The binder covered a mixed surface on its target, an acetyltransferase: a helical stretch where hydrophobic side chains lie among acidic ones, and neighbouring strands and loops with both greasy and charged residues. A 91-residue minibinder met this surface mainly through its N-terminal loop and its third and fourth helices. All structures and binding effects described here, however plausible, were computed and not measured.

Target sequence: MQCQIRPAIPADAPAISAVIITTLRESNARDYSPQIIADVEQHFCPTSILSLMGKRQMYVAVIGQDVVGTASLDQAVVRSVFIRPDCQRLGIGQRLMARLKDAALAAHLDELHVPSSLTAESFYARLGFRKVRDEFHGEERTVIMHLRLDA

Starting binder: MSVLMFFYFKDPKMRRIYRKVARKRKRLTLEEARRYLEEFGEQAMKTDPDDFFEYLLGFGRLILSSLKSERDKREAMRVMERIIEEFKRKQ

Co-folded model of the target and the binder:
């Protein structure tokens, strides 16, 4: 199936909300109380997504007419990368990140930053992100990665 | 791939708090967890309210993974709930 990456539009807000909420439930519902999950889900409701769209450069991945993923750029920081669980391993994350790189270049940014777990480190490394060395020498296990955007 | 960016904190103070807890590994006491959660939440509300939930969830996972007992995890969870309620009242 061909995946298309495009800027998010206001009509996408319900679909973006659904992708995010579904993904958060699979990753967080066992770790957090129902009250915390409900509050987080309200934060990602369609109205709140519309507000975030006004503050971030937000993109969607679409297969057919279905929004299956989203990612956003908040200045130089990659935010909110979510891919519907049944659509993972289709290269969608790579496509979304490539579009964010293009958006950052168009905005004349010199670099991108992404926080990463150790399990995500290899994914970002294949896209050209590198560890920030000073952040990684101590006992710290959380990785800040950056990508230089040279001409 | 599904990547959630809960722990990139623009604010240097939040990054320092995160590192202090990460150095504890699984040796974090409930008293420390309560103090760090409150300090982190206050800073997030003040400096980055639009990112508050992403930050708190990211930091919260570190706190919960650093506590040994299920009782302590439940108490830390209640602290997170209070912090969220305070944030909601200030919006």
């Amino acid at each position: 199936m061909q995946c298309q990456i495009r800027p998010a539009i206001p009509a996408d807000a319900p679909a973006i909300s659904a992708v995010i909420i579904t993904t958060l439930r699979e990753s967080n519902a066992r770790d957090y109380s129902p009250q915390i999950i409900a509050d987080v889900e309200q934060h990602f409701c369609p109205t709140s997504i519309l507000s975030l769209m006004g503050k971030r450069q937000m993109y969607v991945a679409v297969i057919g007419q279905d929004v299956v993923g989203t990612a956003s750029l908040d200045q130089a920081v990659v935010r909110s990368v979510f891919i519907r669980p049944d659509c993972q391993r289709l290269g969608i994350g790579q496509r979304l990140m490539a579009r964010l790189k293009d958006a950052a270049l168009a905005a004349h940014l010199d670099e991108l930053h992404v926080p990463s777990s150790l399990t995500a480190e290899s994914f970002y490394a294949r896209l050209g992100f590198r560890k920030v060395r000073d952040e990684f020498h101590g006992e710290e296990r959380t990785v800040i990665m950056h990508l230089r955007l040279d001409a | 791939m599904s990547v959630l960016m809960f722990f990139y904190f623009k604010d240097p103070k939040m990054r320092r708090i995160y590192r202090k807890v990460a150095r504890k590994r699984k040796r974090l006491t409930l008293e420390e967890a309560r103090r760090y959660l409150e300090e982190f939440g206050e800073q997030a509300m003040k400096t980055d309210p639009d990112d508050f939930f992403e930050y708190l969830l990211g930091f919260g996972r570190l706190i919960l993974s650093s506590l040994k007992s299920e009782r302590d995890k439940r108490e830390a969870m209640r602290v997170m709930e209070r912090i969220i309620e305070e944030f909601k009242r200030k919006q």

Each mutant was built on the best design so far, called the current lead. Mutations always refer to the binder.

## Mutant 1: F7A/R61K

Loop residue Phe7 packed on the target's Pro115 and Thr142, while Arg61 in helix 3 bonded to its Asn28, Asp31 and Tyr32. In the F7A/R61K variant, predicted recognition of the target was better, and it became the current lead.

Ala7 only grazed Pro115. Lys61 kept arginine's partners, including the Asp31 salt bridge, and added a hydrogen bond to the target's Ser27 backbone. A slimmer cation may have fitted this polar spot better, though neither mutation was tested alone.

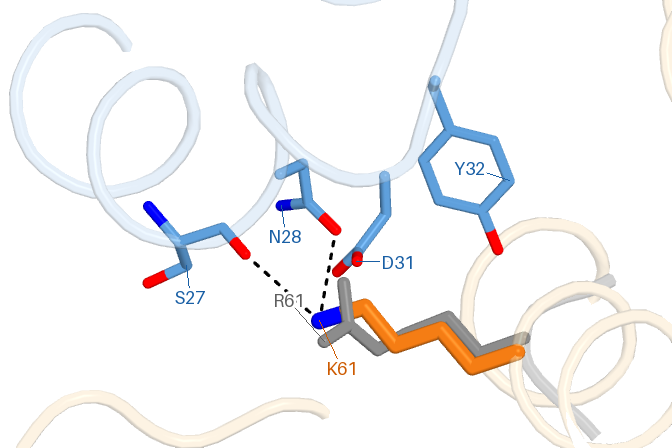
R61K beside target Ser27, Asn28, Asp31 and Tyr32, with the old side chain gray, the new one orange and target residues blue. Here and below, any dashes link polar atoms that lie close in one sampled model; the discussion ignores those that don't recur across predictions.

## Mutant 2: L4F

Leu4, in the N-terminal loop, just brushed the target's Tyr124. Swapped into the current lead, L4F left predicted binding about the same and was not kept. Phe4 found no lasting partner, so its larger hydrophobic surface probably went unused.

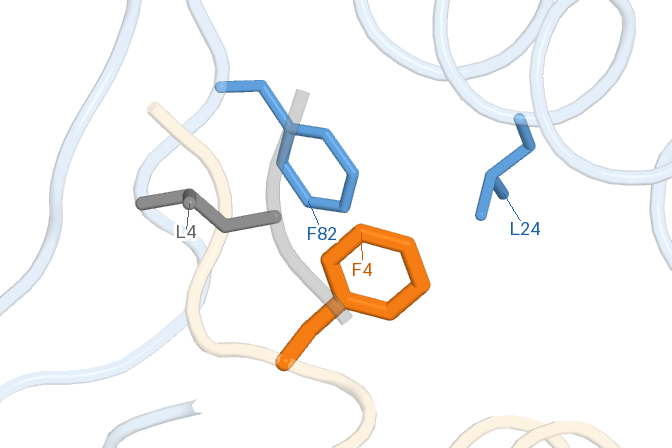
L4F near target Leu24 and Phe82, with the old binder laid onto the new pose.

## Mutant 3: R25I

Loop residue Arg25 had no stable contact with the target. The R25I binder was predicted to bind about as strongly as the current lead, which stayed. Ile25 made no stable contact either, suggesting that this position lay outside the working interface.

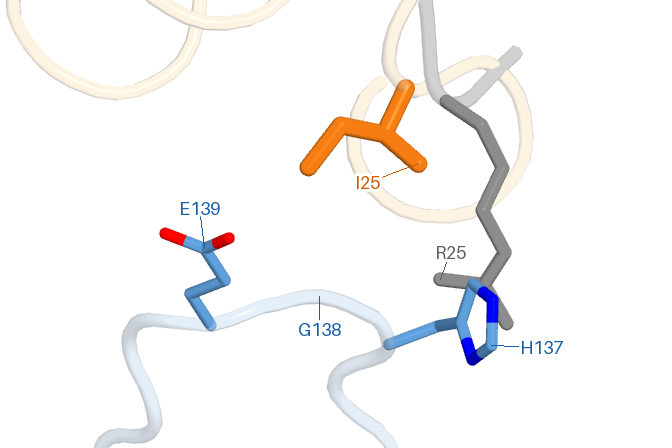
R25I with target His137, Gly138 and Glu139.

## Mutant 4: V3L/I84K

Val3 rested on the target's Thr23, and Ile84 in helix 4 on its Ile36 and Asp39. The V3L/I84K variant showed far poorer predicted binding and was dropped.

Leu3 reached the target's Val81, Phe123 and Tyr124, and Lys84 formed a salt bridge with Asp39. However, the pose shifted, and the binder's Lys61 lost its hydrogen bonds to Ser27 and Asn28. A charge against hydrophobic Ile36 may have been costly, but either mutation could have been responsible.

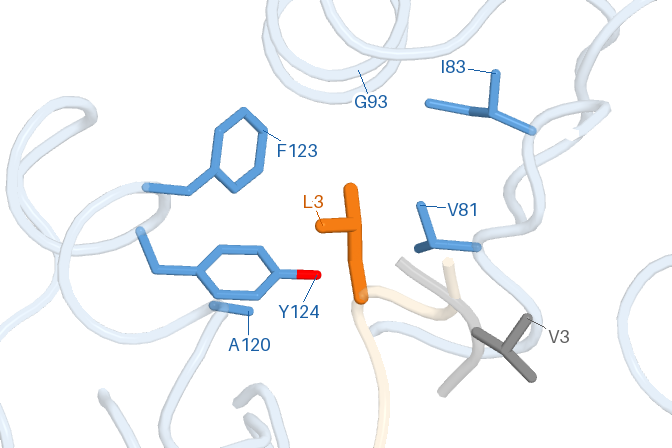
V3L near target Val81, Phe123 and Tyr124, with the old binder laid onto the new pose.

## Mutant 5: M77E/E85Y

In helix 4, Met77 packed on the target's Tyr32, Ser33 and Ile36, while Glu85 sat near its like-charged Asp39. The modelled interface of M77E/E85Y was likely worse than that of the current lead, which was retained.

Glu77 still touched Tyr32 and Ile36 and hydrogen-bonded to the Ser33 backbone, while Tyr85 held no partner. The cost of partly burying a carboxylate may have outweighed any relief of repulsion at position 85.

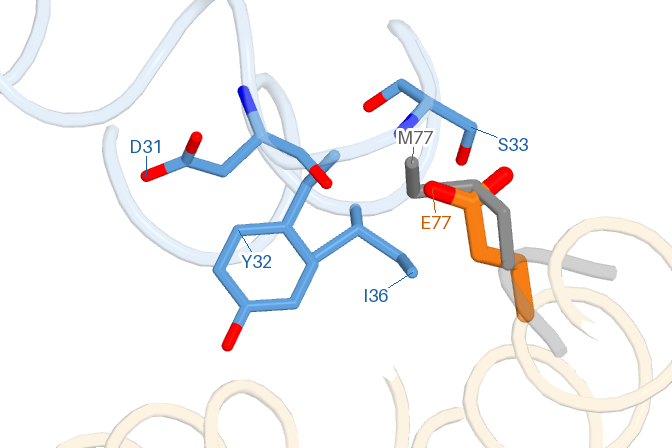
M77E against target Asp31, Tyr32, Ser33 and Ile36.

## Mutant 6: F6V/K61I

Loop residue Phe6 packed on the target's Val81 and Tyr124, and Lys61 engaged its Ser27, Asn28, Asp31 and Tyr32. With F6V/K61I in place, the binder was predicted to underperform the current lead and was set aside.

Val6 made only glancing contact with the target's Pro115. Ile61 kept Tyr32 but, lacking a charged tip, gave up the other three partners. Lost aromatic packing, lost polar bonds or both could explain the decline.

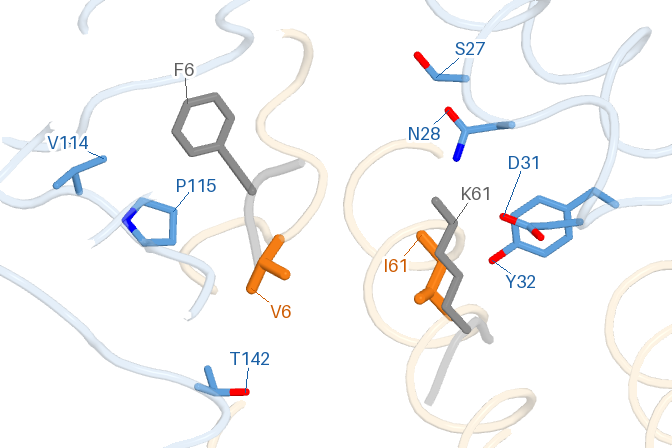
F6V/K61I with target Ser27, Asn28, Asp31, Tyr32 and Pro115.

## Mutant 7: V3Q/M5F/Y18S

Val3 lay on the target's Thr23, Met5 skimmed its Ser117, and Tyr18 in helix 1 had no steady partner. In the V3Q/M5F/Y18S variant, computed recognition of the target improved, making it the current lead.

The pose shifted. Gln3 packed on the target's Val81, Phe5 settled against Leu24, Val40 and Phe44, and Ser18 lightly touched Glu135. The binder's Ala7 gained a backbone hydrogen bond to Thr142, although its Lys61 let go of Ser27 and Asn28. An aromatic ring suits the hydrophobic patch that Phe5 found, but the gain could not be assigned to one mutation.

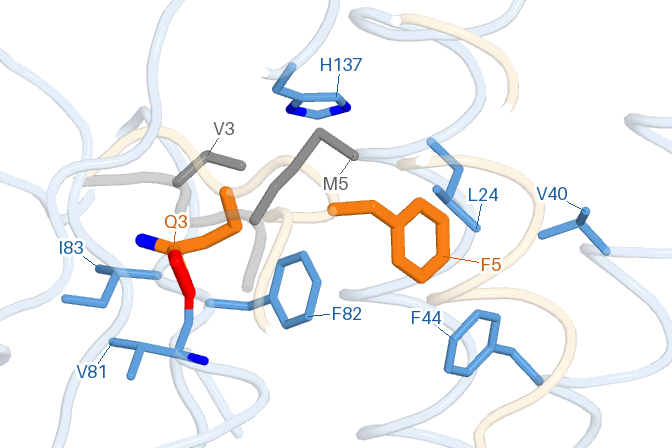
V3Q/M5F among target Leu24, Val40, Phe44 and Val81.

## Mutant 8: Q3S/M77N

Gln3 touched the target's Val81, and Met77 covered its Tyr32, Ser33 and Ile36. Introduced into the current lead, Q3S/M77N scarcely altered predicted binding and was not carried forward.

Ser3 had little contact, while Asn77 preserved methionine's packing partners and hydrogen-bonded to the target's backbone at Asp31 and Ser33. Alongside the earlier glutamate mutant, this suggested that position 77 accepted a neutral polar group more readily than a negative charge.

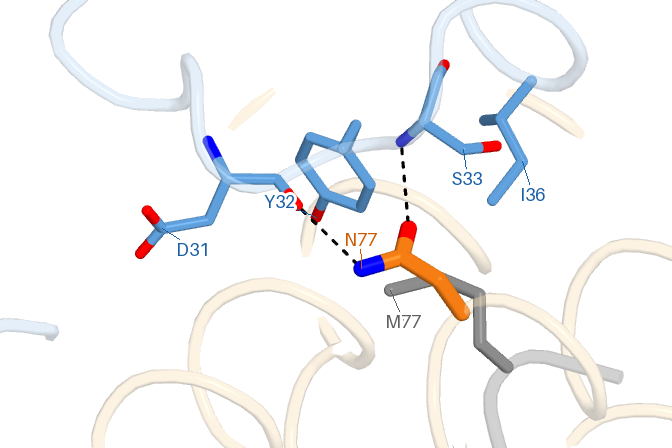
M77N against target Asp31, Tyr32, Ser33 and Ile36.

## Mutant 9: F5K/R15Y

Phe5 packed on the target's Leu24, Val40 and Phe44, and Arg15 in helix 1 lay near its like-charged Arg133. The F5K/R15Y binder was expected to bind about as strongly as the current lead, which remained in place.

Lys5 had no steady contact, but Tyr15 packed on the target's Arg133 and Glu135, and the binder's Lys61 recovered Ser27 and Asn28. Gains and losses may have cancelled, or Phe5 may have contributed less than its contacts implied.

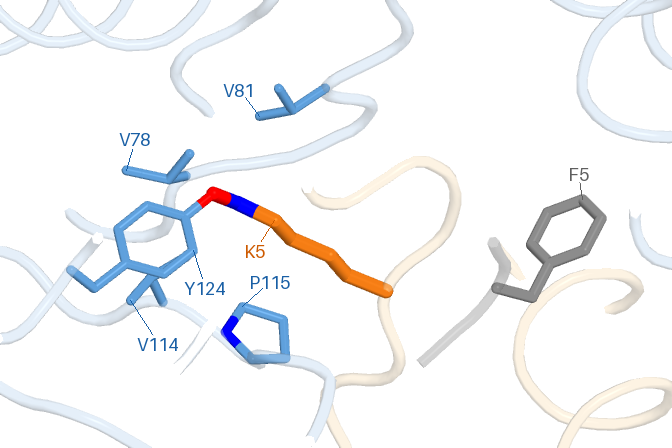
F5K near target Val81, Pro115 and Tyr124, with the old binder laid onto the new pose.

## Mutant 10: A7G/K61R/I84F

Ala7 bonded through its backbone to the target's Thr142, Lys61 contacted Tyr32 and His137, and Ile84 packed on Ile36 and Asp39. The A7G/K61R/I84F variant showed poorer predicted binding and was discarded.

Arg61 formed salt bridges with the target's Asp31 and Glu140, but Gly7 lost its hold and Phe84 kept only Ile36. Glycine may have loosened the loop, and the rigid ring may have fitted less well than isoleucine.

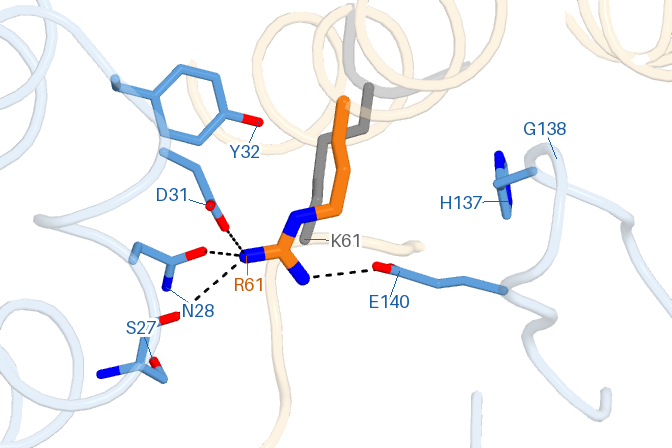
K61R near target Asp31, Tyr32, His137 and Glu140.

## Mutant 11: Q3E/D51N/F53Y

Gln3 packed on the target's Val81. In helix 3, Asp51 formed salt bridges with the target's Arg56 and Arg79 close to its Asp74, and Phe53 lay on its Asp39, Val40 and His43. The modelled interface of Q3E/D51N/F53Y was likely on a par with the current lead, so nothing was carried forward.

Glu3 hydrogen-bonded to the backbone of Val81 and Ser117, and Tyr53 kept phenylalanine's partners. Asn51 still contacted both arginines, so removing its charge perhaps traded attraction to them for less repulsion from Asp74.

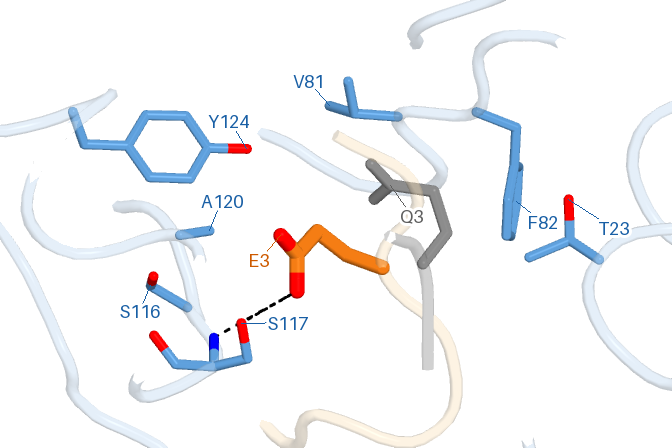
Q3E near target Val81, Phe82, Ser116 and Ser117.

## Mutant 12: L57V/M77W/K88E

Leu57 in helix 3 packed on the target's Tyr32 and Val40, Met77 on its Tyr32, Ser33 and Ile36, and Lys88 in helix 4 paired with its Asp39. With L57V/M77W/K88E in place, the binder was predicted to fall far below the current lead and was dropped.

No reliable pose emerged, so there were no new contacts to read. Valine might have underfilled its site, tryptophan might have crowded Tyr32, and glutamate might have repelled Asp39.

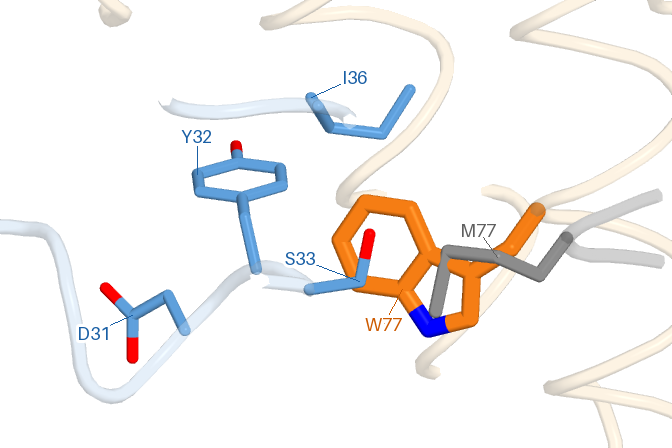
M77W with target Asp31, Tyr32, Ser33 and Ile36.

## Mutant 13: K88Y

Lys88 formed a salt bridge with the target's Asp39. In the K88Y variant, predicted recognition of the target was poorer, and the current lead stood.

Tyr88 packed on the target's Gln42 instead. This single mutation suggested that the charge pair was worth more than the aromatic contact, consistent with the poor prediction for the mutant carrying Glu88.

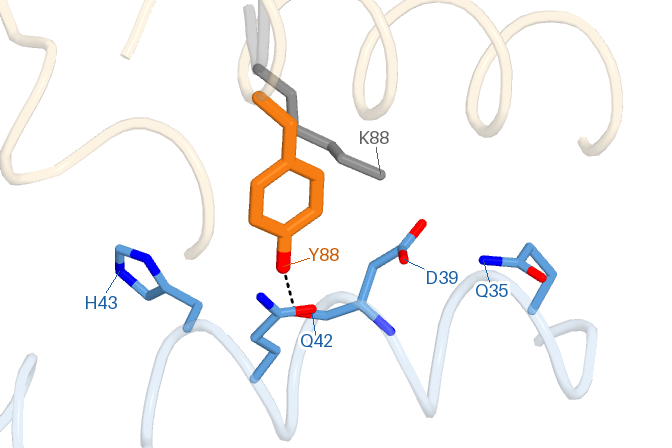
K88Y near target Gln35, Asp39, Gln42 and His43.

## Mutant 14: K10R/I84F

Loop residue Lys10 paired with the target's Asp74 near its Arg79, and Ile84 packed on its Ile36 and Asp39. Swapped into the current lead, K10R/I84F impaired predicted binding and was not kept.

Arg10 reproduced lysine's contacts, whereas Phe84 again lost Asp39, and the binder's Glu54 again lost its salt bridge to Arg79. The repetition pointed toward a poor fit for Phe84, without isolating it.

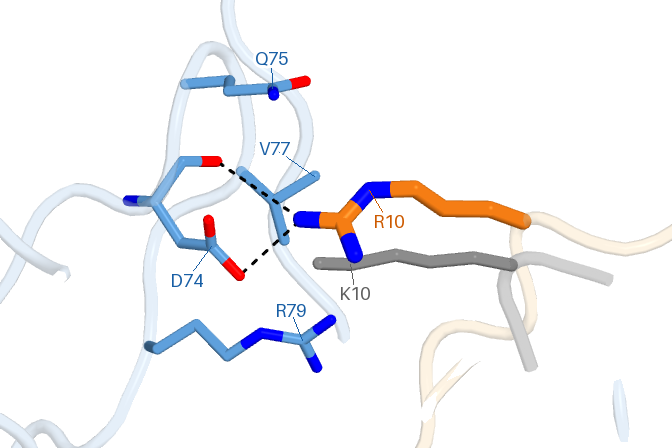
K10R near target Asp74, Gln75, Val77 and Arg79.

## Mutant 15: Y8P

Loop residue Tyr8 packed on the target's Val77, His113, Pro115 and Ile144. The Y8P binder was predicted to bind more strongly than the current lead and replaced it.

Pro8 kept only Val77 and Pro115, but the loop's contacts rearranged. The binder's Leu4 gained the target's Ser117, and its Phe5 gained Ile20 and Phe82, while its Phe6 and Ala7 left Thr142. Proline restricts the backbone and may have favored a better-seated loop.

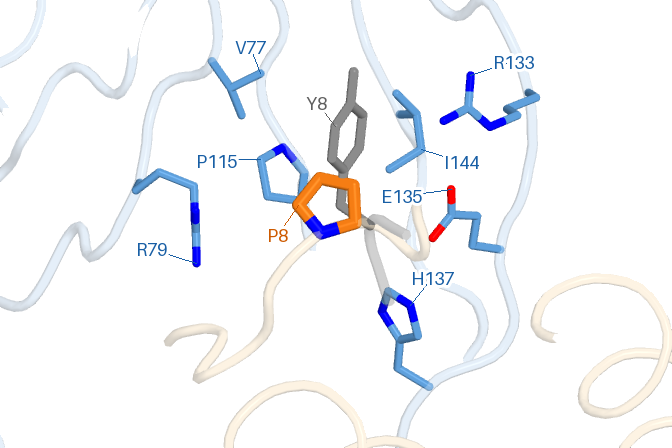
Y8P near target Val77, Pro115 and Ile144.

## What the target wanted

The best design overall carried V3Q/M5F/F7A/Y8P/Y18S/R61K. It was predicted to bind far better than the starting binder, with a confidently modelled interface.

Final binder: MSQLFFAPFKDPKMRRISRKVARKRKRLTLEEARRYLEEFGEQAMKTDPDDFFEYLLGFGKLILSSLKSERDKREAMRVMERIIEEFKRKQ

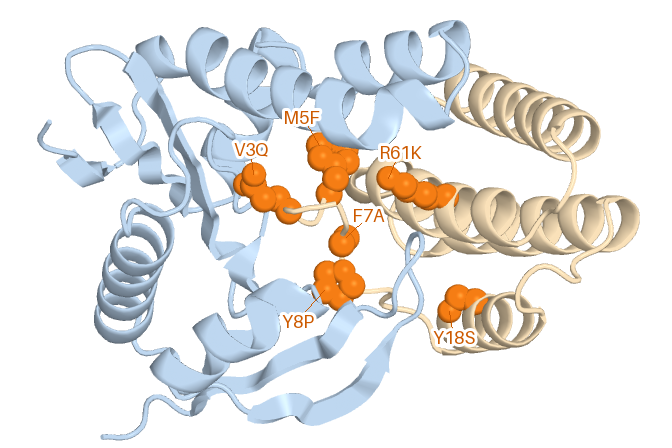
The final complex, with the target pale blue, the binder pale orange and side chains that differ from the start as orange spheres.

The predictions favored hydrophobic cover for the target's Tyr32, Ile36 and Val40, supplied by the binder's Phe53, Leu57, Leu64, Met77, Met80 and Ile84. Within combined mutants, position 53 tolerated tyrosine and position 77 asparagine.

Around that core, they favored complementary charge, most clearly the binder's Lys88 opposite the target's Asp39, and more tentatively Lys61 opposite Asp31. The binder's Asp50, Asp51 and Glu54 faced the target's Lys55, Arg56 and Arg79, although the charge at 51 appeared dispensable.

In the N-terminal loop, shape seemed to matter more than bulk. Proline was favored at position 8, against the target's Val77 and Pro115. The binder's Phe5 lay on the target's Ile20, Leu24, Phe44 and Phe82, though it had been replaceable in an earlier lead.

The predictions argued chiefly against giving up the positive charge at 88. With less certainty, because other mutations came along, they also disfavored lysine or phenylalanine at 84, glutamate or tryptophan at 77, and isoleucine at 61.